Substitutions in a minibinder against a Nocardioides protein

The target is a carboxypeptidase regulatory-like domain-containing protein from Nocardioides, or possibly one domain of it: MTDGDAALLEELRDMWTTYDPPPPDLVATMIAAVAAAELDDEWEMLVLMRDSADGPVAQVRGLGTSRILYFTAAEGWSLDAELDEGQVRGQLLDLDGDMGAVEIVVETSHGQTWETTLDDYGFFAISAEPTGSLRFTVRRDGHSATSRWVEL

The starting minibinder has 91 residues: SLEEVRVAVVKIRFKDGSRVAPIFEPPENASDEERLEFLRRAFYLFIFGEEHLAGELESLRLLFFDARGRPVPLSEEDLREFIDAERRRYQ

The predicted pose of the binder on its target:
Amino acid sequence: MTDGDAALLEELRDMWTTYDPPPPDLVATMIAAVAAAELDDEWEMLVLMRDSADGPVAQVRGLGTSRILYFTAAEGWSLDAELDEGQVRGQLLDLDGDMGAVEIVVETSHGQTWETTLDDYGFFAISAEPTGSLRFTVRRDGHSATSRWVEL
Amino acid sequence: SLEEVRVAVVKIRFKDGSRVAPIFEPPENASDEERLEFLRRAFYLFIFGEEHLAGELESLRLLFFDARGRPVPLSEEDLREFIDAERRRYQ
Repeated sequence: MTDGDAALLEELRDMWTTYDPPPPDLVATMIAAVAAAELDDEWEMLVLMRDSADGPVAQVRGLGTSRILYFTAAEGWSLDAELDEGQVRGQLLDLDGDMGAVEIVVETSHGQTWETTLDDYGFFAISAEPTGSLRFTVRRDGHSATSRWVEL
Repeated sequence: SLEEVRVAVVKIRFKDGSRVAPIFEPPENASDEERLEFLRRAFYLFIFGEEHLAGELESLRLLFFDARGRPVPLSEEDLREFIDAERRRYQ
């Protein structure tokens, strides 16, 4: 947020304080509900930035091109995933810390699940033919980030 | 722009090292009120969270994303638009 944003946010705070103040326990209640859900390793979002299936080349899908997905985490690191026939590959970029402690989970809407780890350069590969919808979860040391479902 | 926003995330980091990241989003085919409601809840948490969590909070971050999961930077004009829409609810 910028300095100009701060002034606008203060205006918003003042308006709500006057006309629609939050109940005293609302913030704690919102956090308690989310904290309970976060025990299932889905407390952070890995957001899809790009899907090559939405580009001009996607209109000619019979030509053997891979499908590329870019995701970002709020902390600034990213996942570059490639879906190819029989394989899901990817790389984590700009992640600080121990790559060897990272787990990658790929799930389908049909209940299939694959797990793997990263090599020293942040790459992973899974022999898989996922169907339906696909999502990724990246985990390390009790923290996790999960994407929304991507339709295949 | 404000119309592009489909997801809001408030990332909360506590001094004891714990983290939570509430996610706010409207239902499919949301009405104008439902679009404002999820943003209101995210901004409520962001604005009032520091006060209500005093002493335990290390940081709060408010993040916005479009339907494709892409970051959506909100301009001052976008914030003004939201404020004006909220103000109309009390008139």

At the outset, the binder's two helices lie against a largely helical patch of the target, where L8, L12, M15, W16, V27 and M30 offer nonpolar surface and E11 and R13 offer charged partners. The binder's strands and loops reach target I31, V34, V47 and R148. All structures and binding effects here are computed, and none is measured. Each step makes substitutions in the template, meaning the best design so far.

1. Where does the F48→A + R70→E + F82→V variant land relative to the template? Below it, by prediction. In the template, F48 on the first helix rests against target R13, W16 and P22, while F82 on the second covers target L12 and W16. Loop residue R70 only grazes target M49. The variant cannot be placed reliably on the target. Stripping aromatic rings from around target W16 is a plausible cause, though no substitution is tested alone.

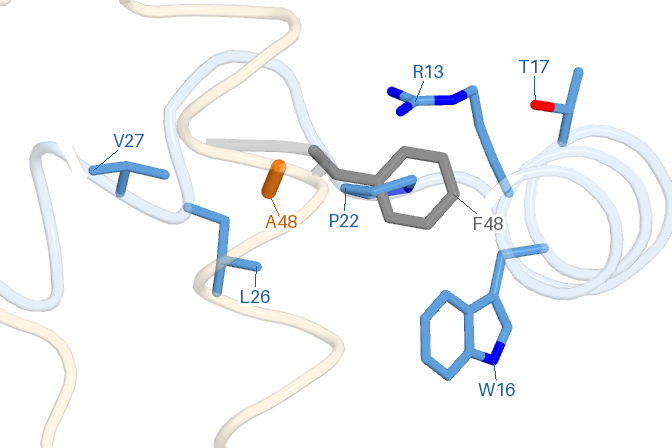
F48→A beside target R13, W16 and P22, with the old side chain gray, the new one orange and target residues blue. Only one of the repeated predictions is pictured each time, with dashes for its possible hydrogen bonds; a bond that most other predictions lack is treated as absent in the text.

2. Could K11→R weaken the interaction with the target? Unlikely; it is predicted to stay similar. Neither side chain keeps a lasting contact from this spot on the binder's first strand. The binder shifts, and its H52 loses both packing and a backbone hydrogen bond at target P24, apparently at little cost. The template keeps K11.

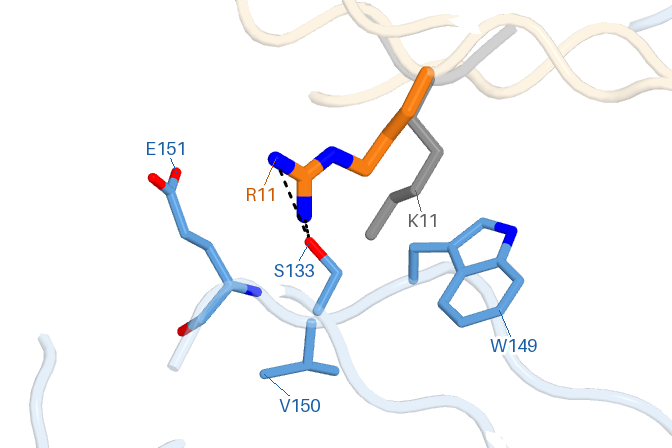
K11→R near target S133, W149, V150 and E151, with the old binder laid onto the new pose.

3. Is R40→P + F82→H + E86→L worth synthesizing if the goal is tighter binding? No, it is expected to bind worse. All three original residues touch target W16, and E86 also hydrogen-bonds to it. Leucine cannot make that bond, histidine is more polar than phenylalanine, and proline may distort the binder's first helix. Any of these could matter, but the variant has no dependable bound structure to tell them apart.

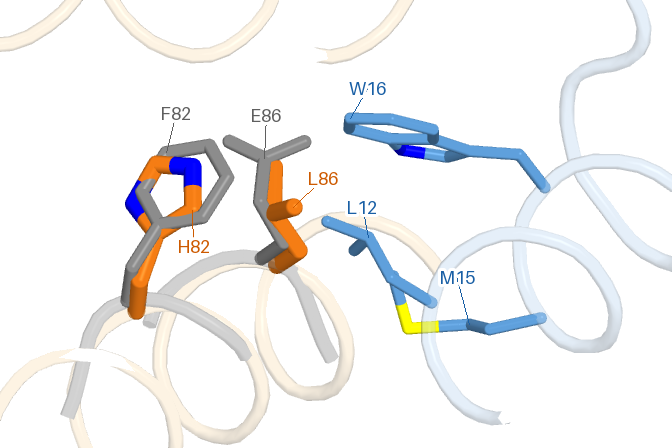
E86→L and F82→H near target L12, M15 and W16, with the variant laid onto the template's pose.

4. Does R41→M + G49→L + F65→L bind the target less well than the template? No, about as well in the prediction. On the binder's first helix, M41 gives up arginine's contact with target M30, while L49 reaches target V27 and I31, where glycine offered little. On the third strand, L65 still meets target V47. Elsewhere, binder I23 gains a contact while L45, F46 and H52 lose some. Gains and losses may cancel, and nothing is carried forward.

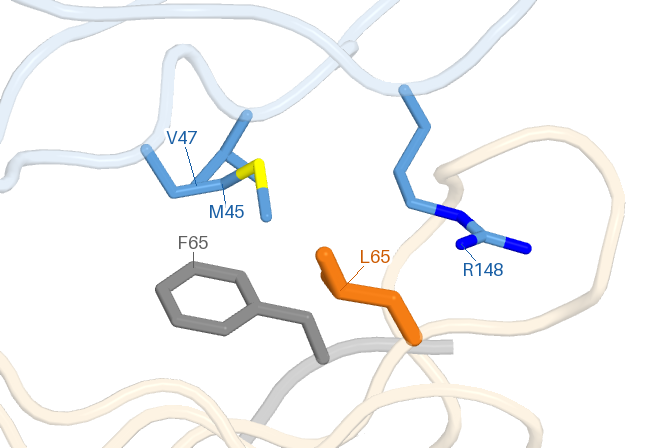
F65→L beside target M45, V47 and R148.

5. Would you expect F48→L + E51→Q + G69→A to loosen this binder's hold? Yes, the modelled hold loosens. Leucine replaces the ring lying against target R13, W16 and P22, and glutamine removes the charge that pairs with target R13. Binder G69, in a loop, only skims target L48 and M49. No trustworthy pose emerges. As in step 1, suspicion falls on losing F48, but the accompanying substitutions may contribute.

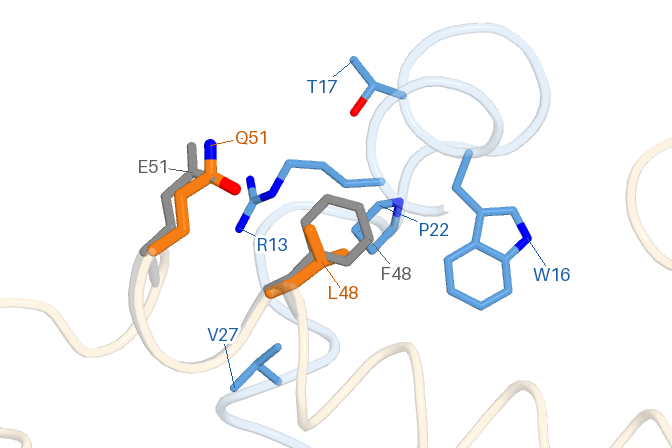
F48→L and E51→Q near target R13, W16 and P22, with the variant laid onto the template's pose.

6. Is I83→N likely to harm binding? No, its predicted effect is neutral. Isoleucine on the binder's second helix sits against target L8 and L12. Asparagine keeps the L12 contact and hydrogen-bonds to the backbone of L8, while binder E86 also comes to touch target L12. These additions may offset the loss of nonpolar surface. I83 stays.

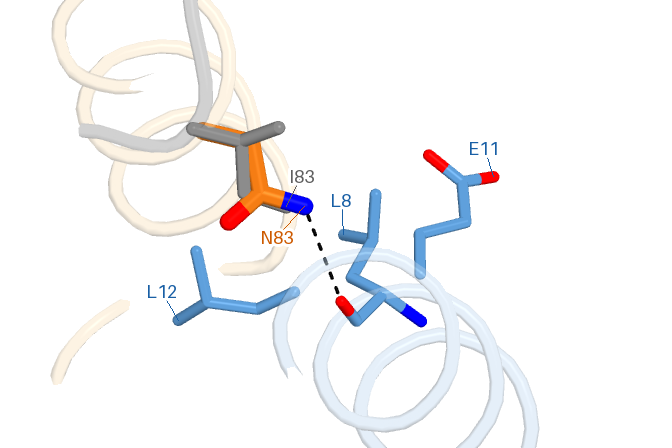
I83→N beside target L8, E11 and L12.

7. Where does P22→R land relative to the template? On par, as computed. This binder loop residue touches target V34 as either proline or arginine. Arginine adds a hydrogen bond to the backbone of target M30, but binder H52 loses its bond to the backbone of target P24. The trade appears even, and the starting design remains the template.

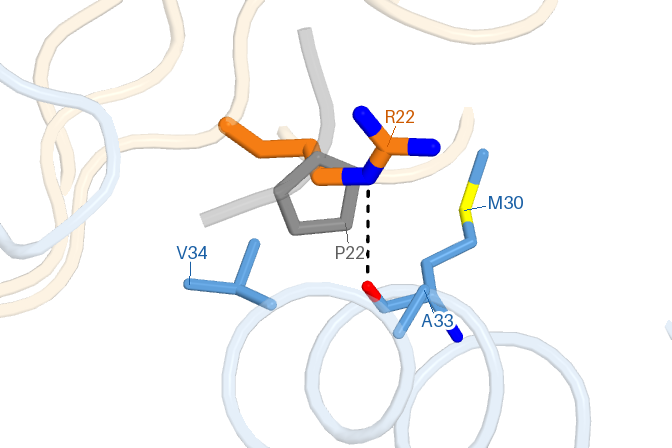
P22→R beside target M30, A33 and V34.

8. Could Y44→Q weaken the interaction? Unlikely; it is predicted to strengthen it, and the variant becomes the template. Tyrosine on the binder's first helix contacts target W16, P22 and L26 and hydrogen-bonds to the side chain and backbone of target D20. Glutamine retains only the packing against W16 and L26. A slimmer, flexible side chain may fit more comfortably here, but the contacts alone do not explain the gain.

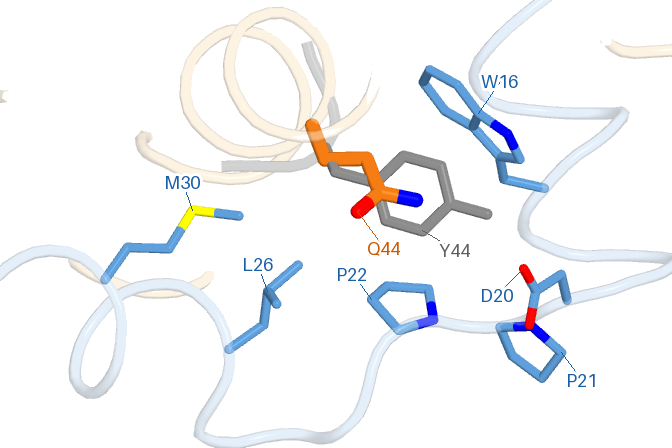
Y44→Q among target W16, D20, P22 and L26.

9. Is R19→Y + V20→F + P71→W worth making for tighter binding? No, its predicted binding is worse. On the binder's second strand, two marginal contacts grow: Y19 lies against target A74 and E75, and F20 against target V34 and A35. Loop residue W71, like the proline, hardly reaches target M49. Binder R68 now sits near target R67, so repulsion between like charges, or the awkwardness of fitting larger rings, may outweigh the added packing.

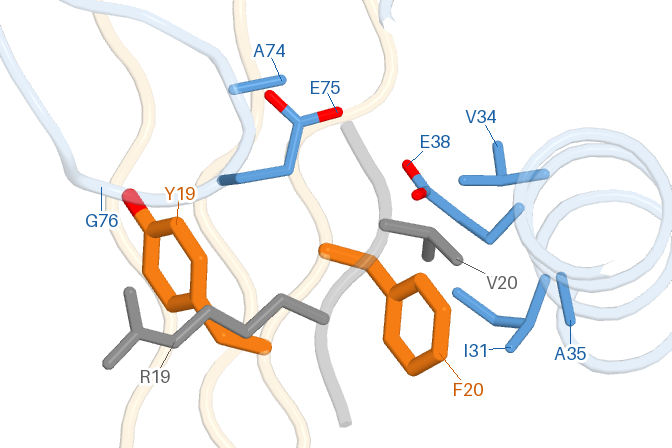
R19→Y and V20→F near target V34, A35, A74 and E75.

10. Does E28→P bind less well than the template? No, it is predicted to bind far better, and P28 is carried forward. Neither residue has a lasting target contact from this loop, so the effect seems indirect. On the binder's first strand, V7 now meets target R148, V9 meets target W43, and K11 forms a salt bridge with target E42, although binder F65 leaves target V47. Proline restricts the backbone and may hold the loop in a shape that brings this strand against the target.

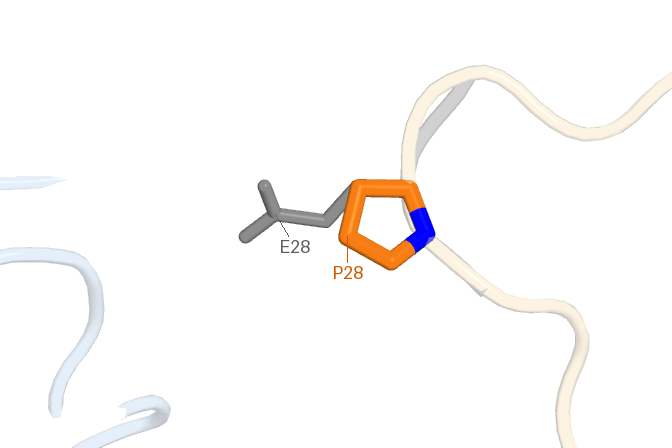
E28→P, with the old binder laid onto the new pose and no target residue close enough to draw.

11. Would you expect V7→A + G49→A + H52→E to loosen the hold? No, the modelled hold tightens, and all three enter the template. Binder A7 still touches target R148, and neighboring R6 gains a backbone hydrogen bond to it. A49 settles against target V27, which glycine only brushed. Where histidine simply leaned on V27, E52 contacts target D25 and V27 and hydrogen-bonds to the backbone of target L26, V27 and A28. A carboxylate suits the exposed amide groups at the start of a helix, making this an attractive explanation, though its share is not isolated.

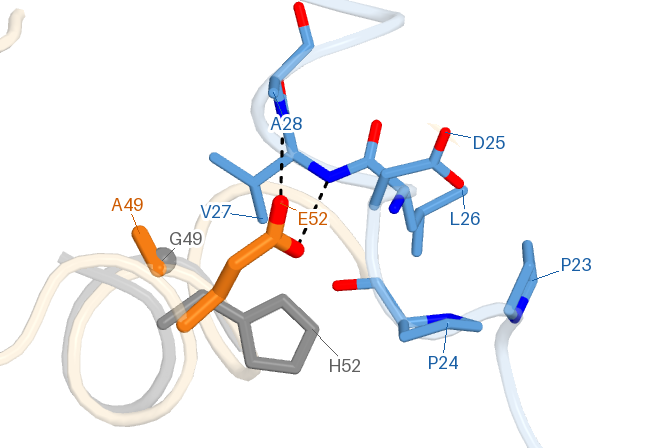
H52→E and G49→A beside target D25, L26, V27 and A28.

12. Is R80→E likely to be harmful to binding? No, it is expected to be neutral. Reversing this charge on the binder's second helix removes a salt bridge with target E11, and the glutamate rests against target L8 instead. Binder R87 also slips off target M15. The bridge seems dispensable, perhaps because R87 also pairs with target E11. The template keeps R80.

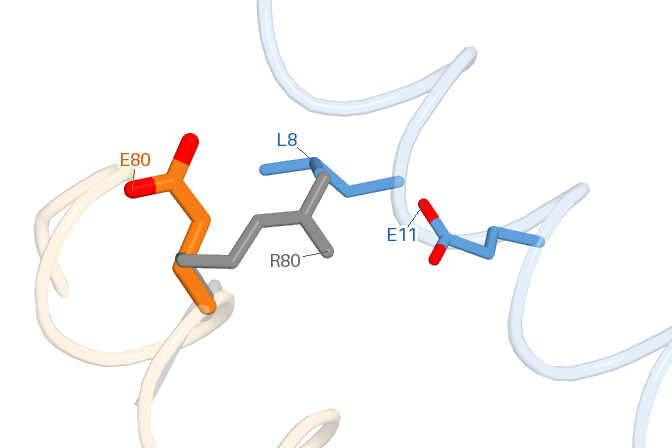
R80→E beside target L8 and E11.

13. Where does F14→D + R19→K + E52→R land relative to the template? Far below it, by prediction. On the binder's first strand, D14 loses phenylalanine's faint contact with target I31 and may put charge where the fold prefers a nonpolar group. Template R19 by now hydrogen-bonds through its backbone to target D40 and forms a salt bridge with target E42, whereas K19 only grazes that region. R52 keeps target V27 and bonds to the backbone of target P24, but loses glutamate's bonds to the helix start. Binder E25, R41 and F65 lose contacts too, and this step cannot apportion the blame.

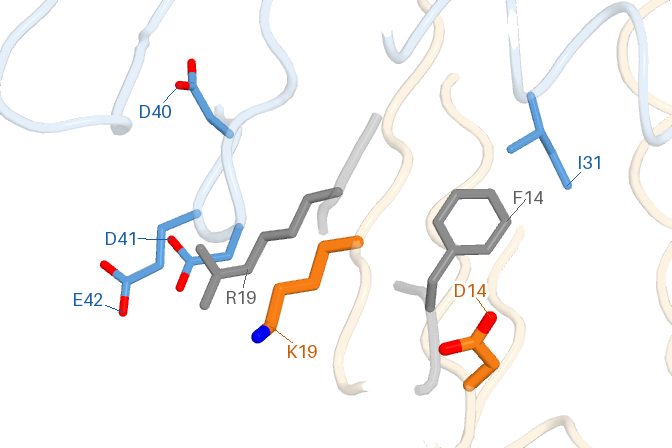
R19→K and F14→D near target I31, D40, D41 and E42.

14. Could R19→K alone weaken the interaction? Unlikely; computed binding stays similar, and R19 is retained. Lysine loses the salt bridge with target E42 and a hydrogen bond to target D40, yet keeps the backbone-to-backbone bond with D40 and lies along target D40, D41 and E42. The large drop in step 13 therefore probably comes from F14→D, E52→R or the substitutions acting together.

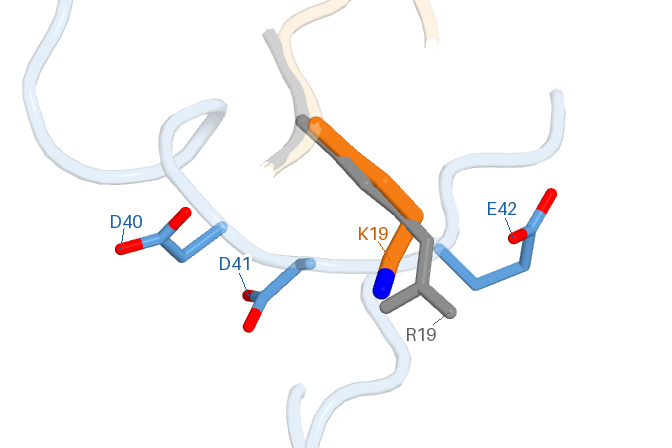
R19→K beside target D40, D41 and E42.

15. Is I83→G worth synthesizing for tighter binding? Probably not; predicted binding is about unchanged. Isoleucine contacts target L8, E11 and L12, while glycine scarcely reaches L12. Binder F43 also loses target L12, and binder R80 its salt bridge with target E11. The contacts do not explain why this costs so little, but step 6 likewise suggests a tolerant position. I83 stays.

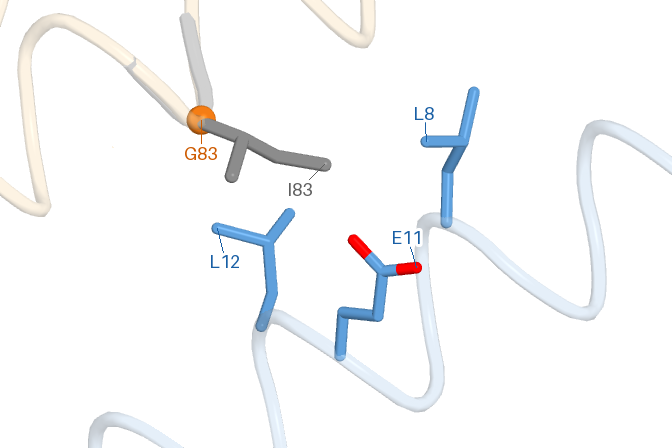
I83→G beside target L8, E11 and L12.

The best design overall is the template from step 11. It carries V7→A + E28→P + Y44→Q + G49→A + H52→E and is predicted to bind far better than the starting design, with a confidently modelled interface: SLEEVRAAVVKIRFKDGSRVAPIFEPPPNASDEERLEFLRRAFQLFIFAEEELAGELESLRLLFFDARGRPVPLSEEDLREFIDAERRRYQ

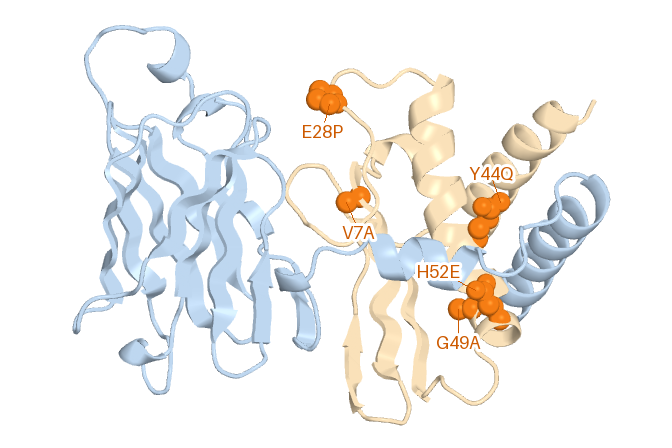
The final complex, with the target pale blue, the binder pale orange and the side chains that differ from the start shown as orange spheres.

The predictions favor a binder that surrounds target L12 and W16 with nonpolar side chains, supplied here by F43, I47, F48 and F82. Beside these, binder E86 hydrogen-bonds to target W16 and binder E51 pairs with target R13, while glutamine is preferred to tyrosine at binder position 44. At the target helix beginning with L26, the favored combination has alanine at binder position 49 for packing and glutamate at 52 to accept backbone hydrogen bonds. Proline at binder position 28 gives the largest predicted gain from a single substitution, apparently by helping the first strand engage target E42, W43 and R148.

The predictions disfavor variants that replace binder F48 or F82, crowd positions 19, 20 and 71 with aromatic rings, or combine aspartate at 14 with arginine at 52, although each warning rests on grouped substitutions. Binder position 83 and the salt bridges from R19 and R80 tolerate the changes tried. Extra contacts alone are a poor guide to predicted binding at this site, where side-chain fit and backbone shape appear to matter too.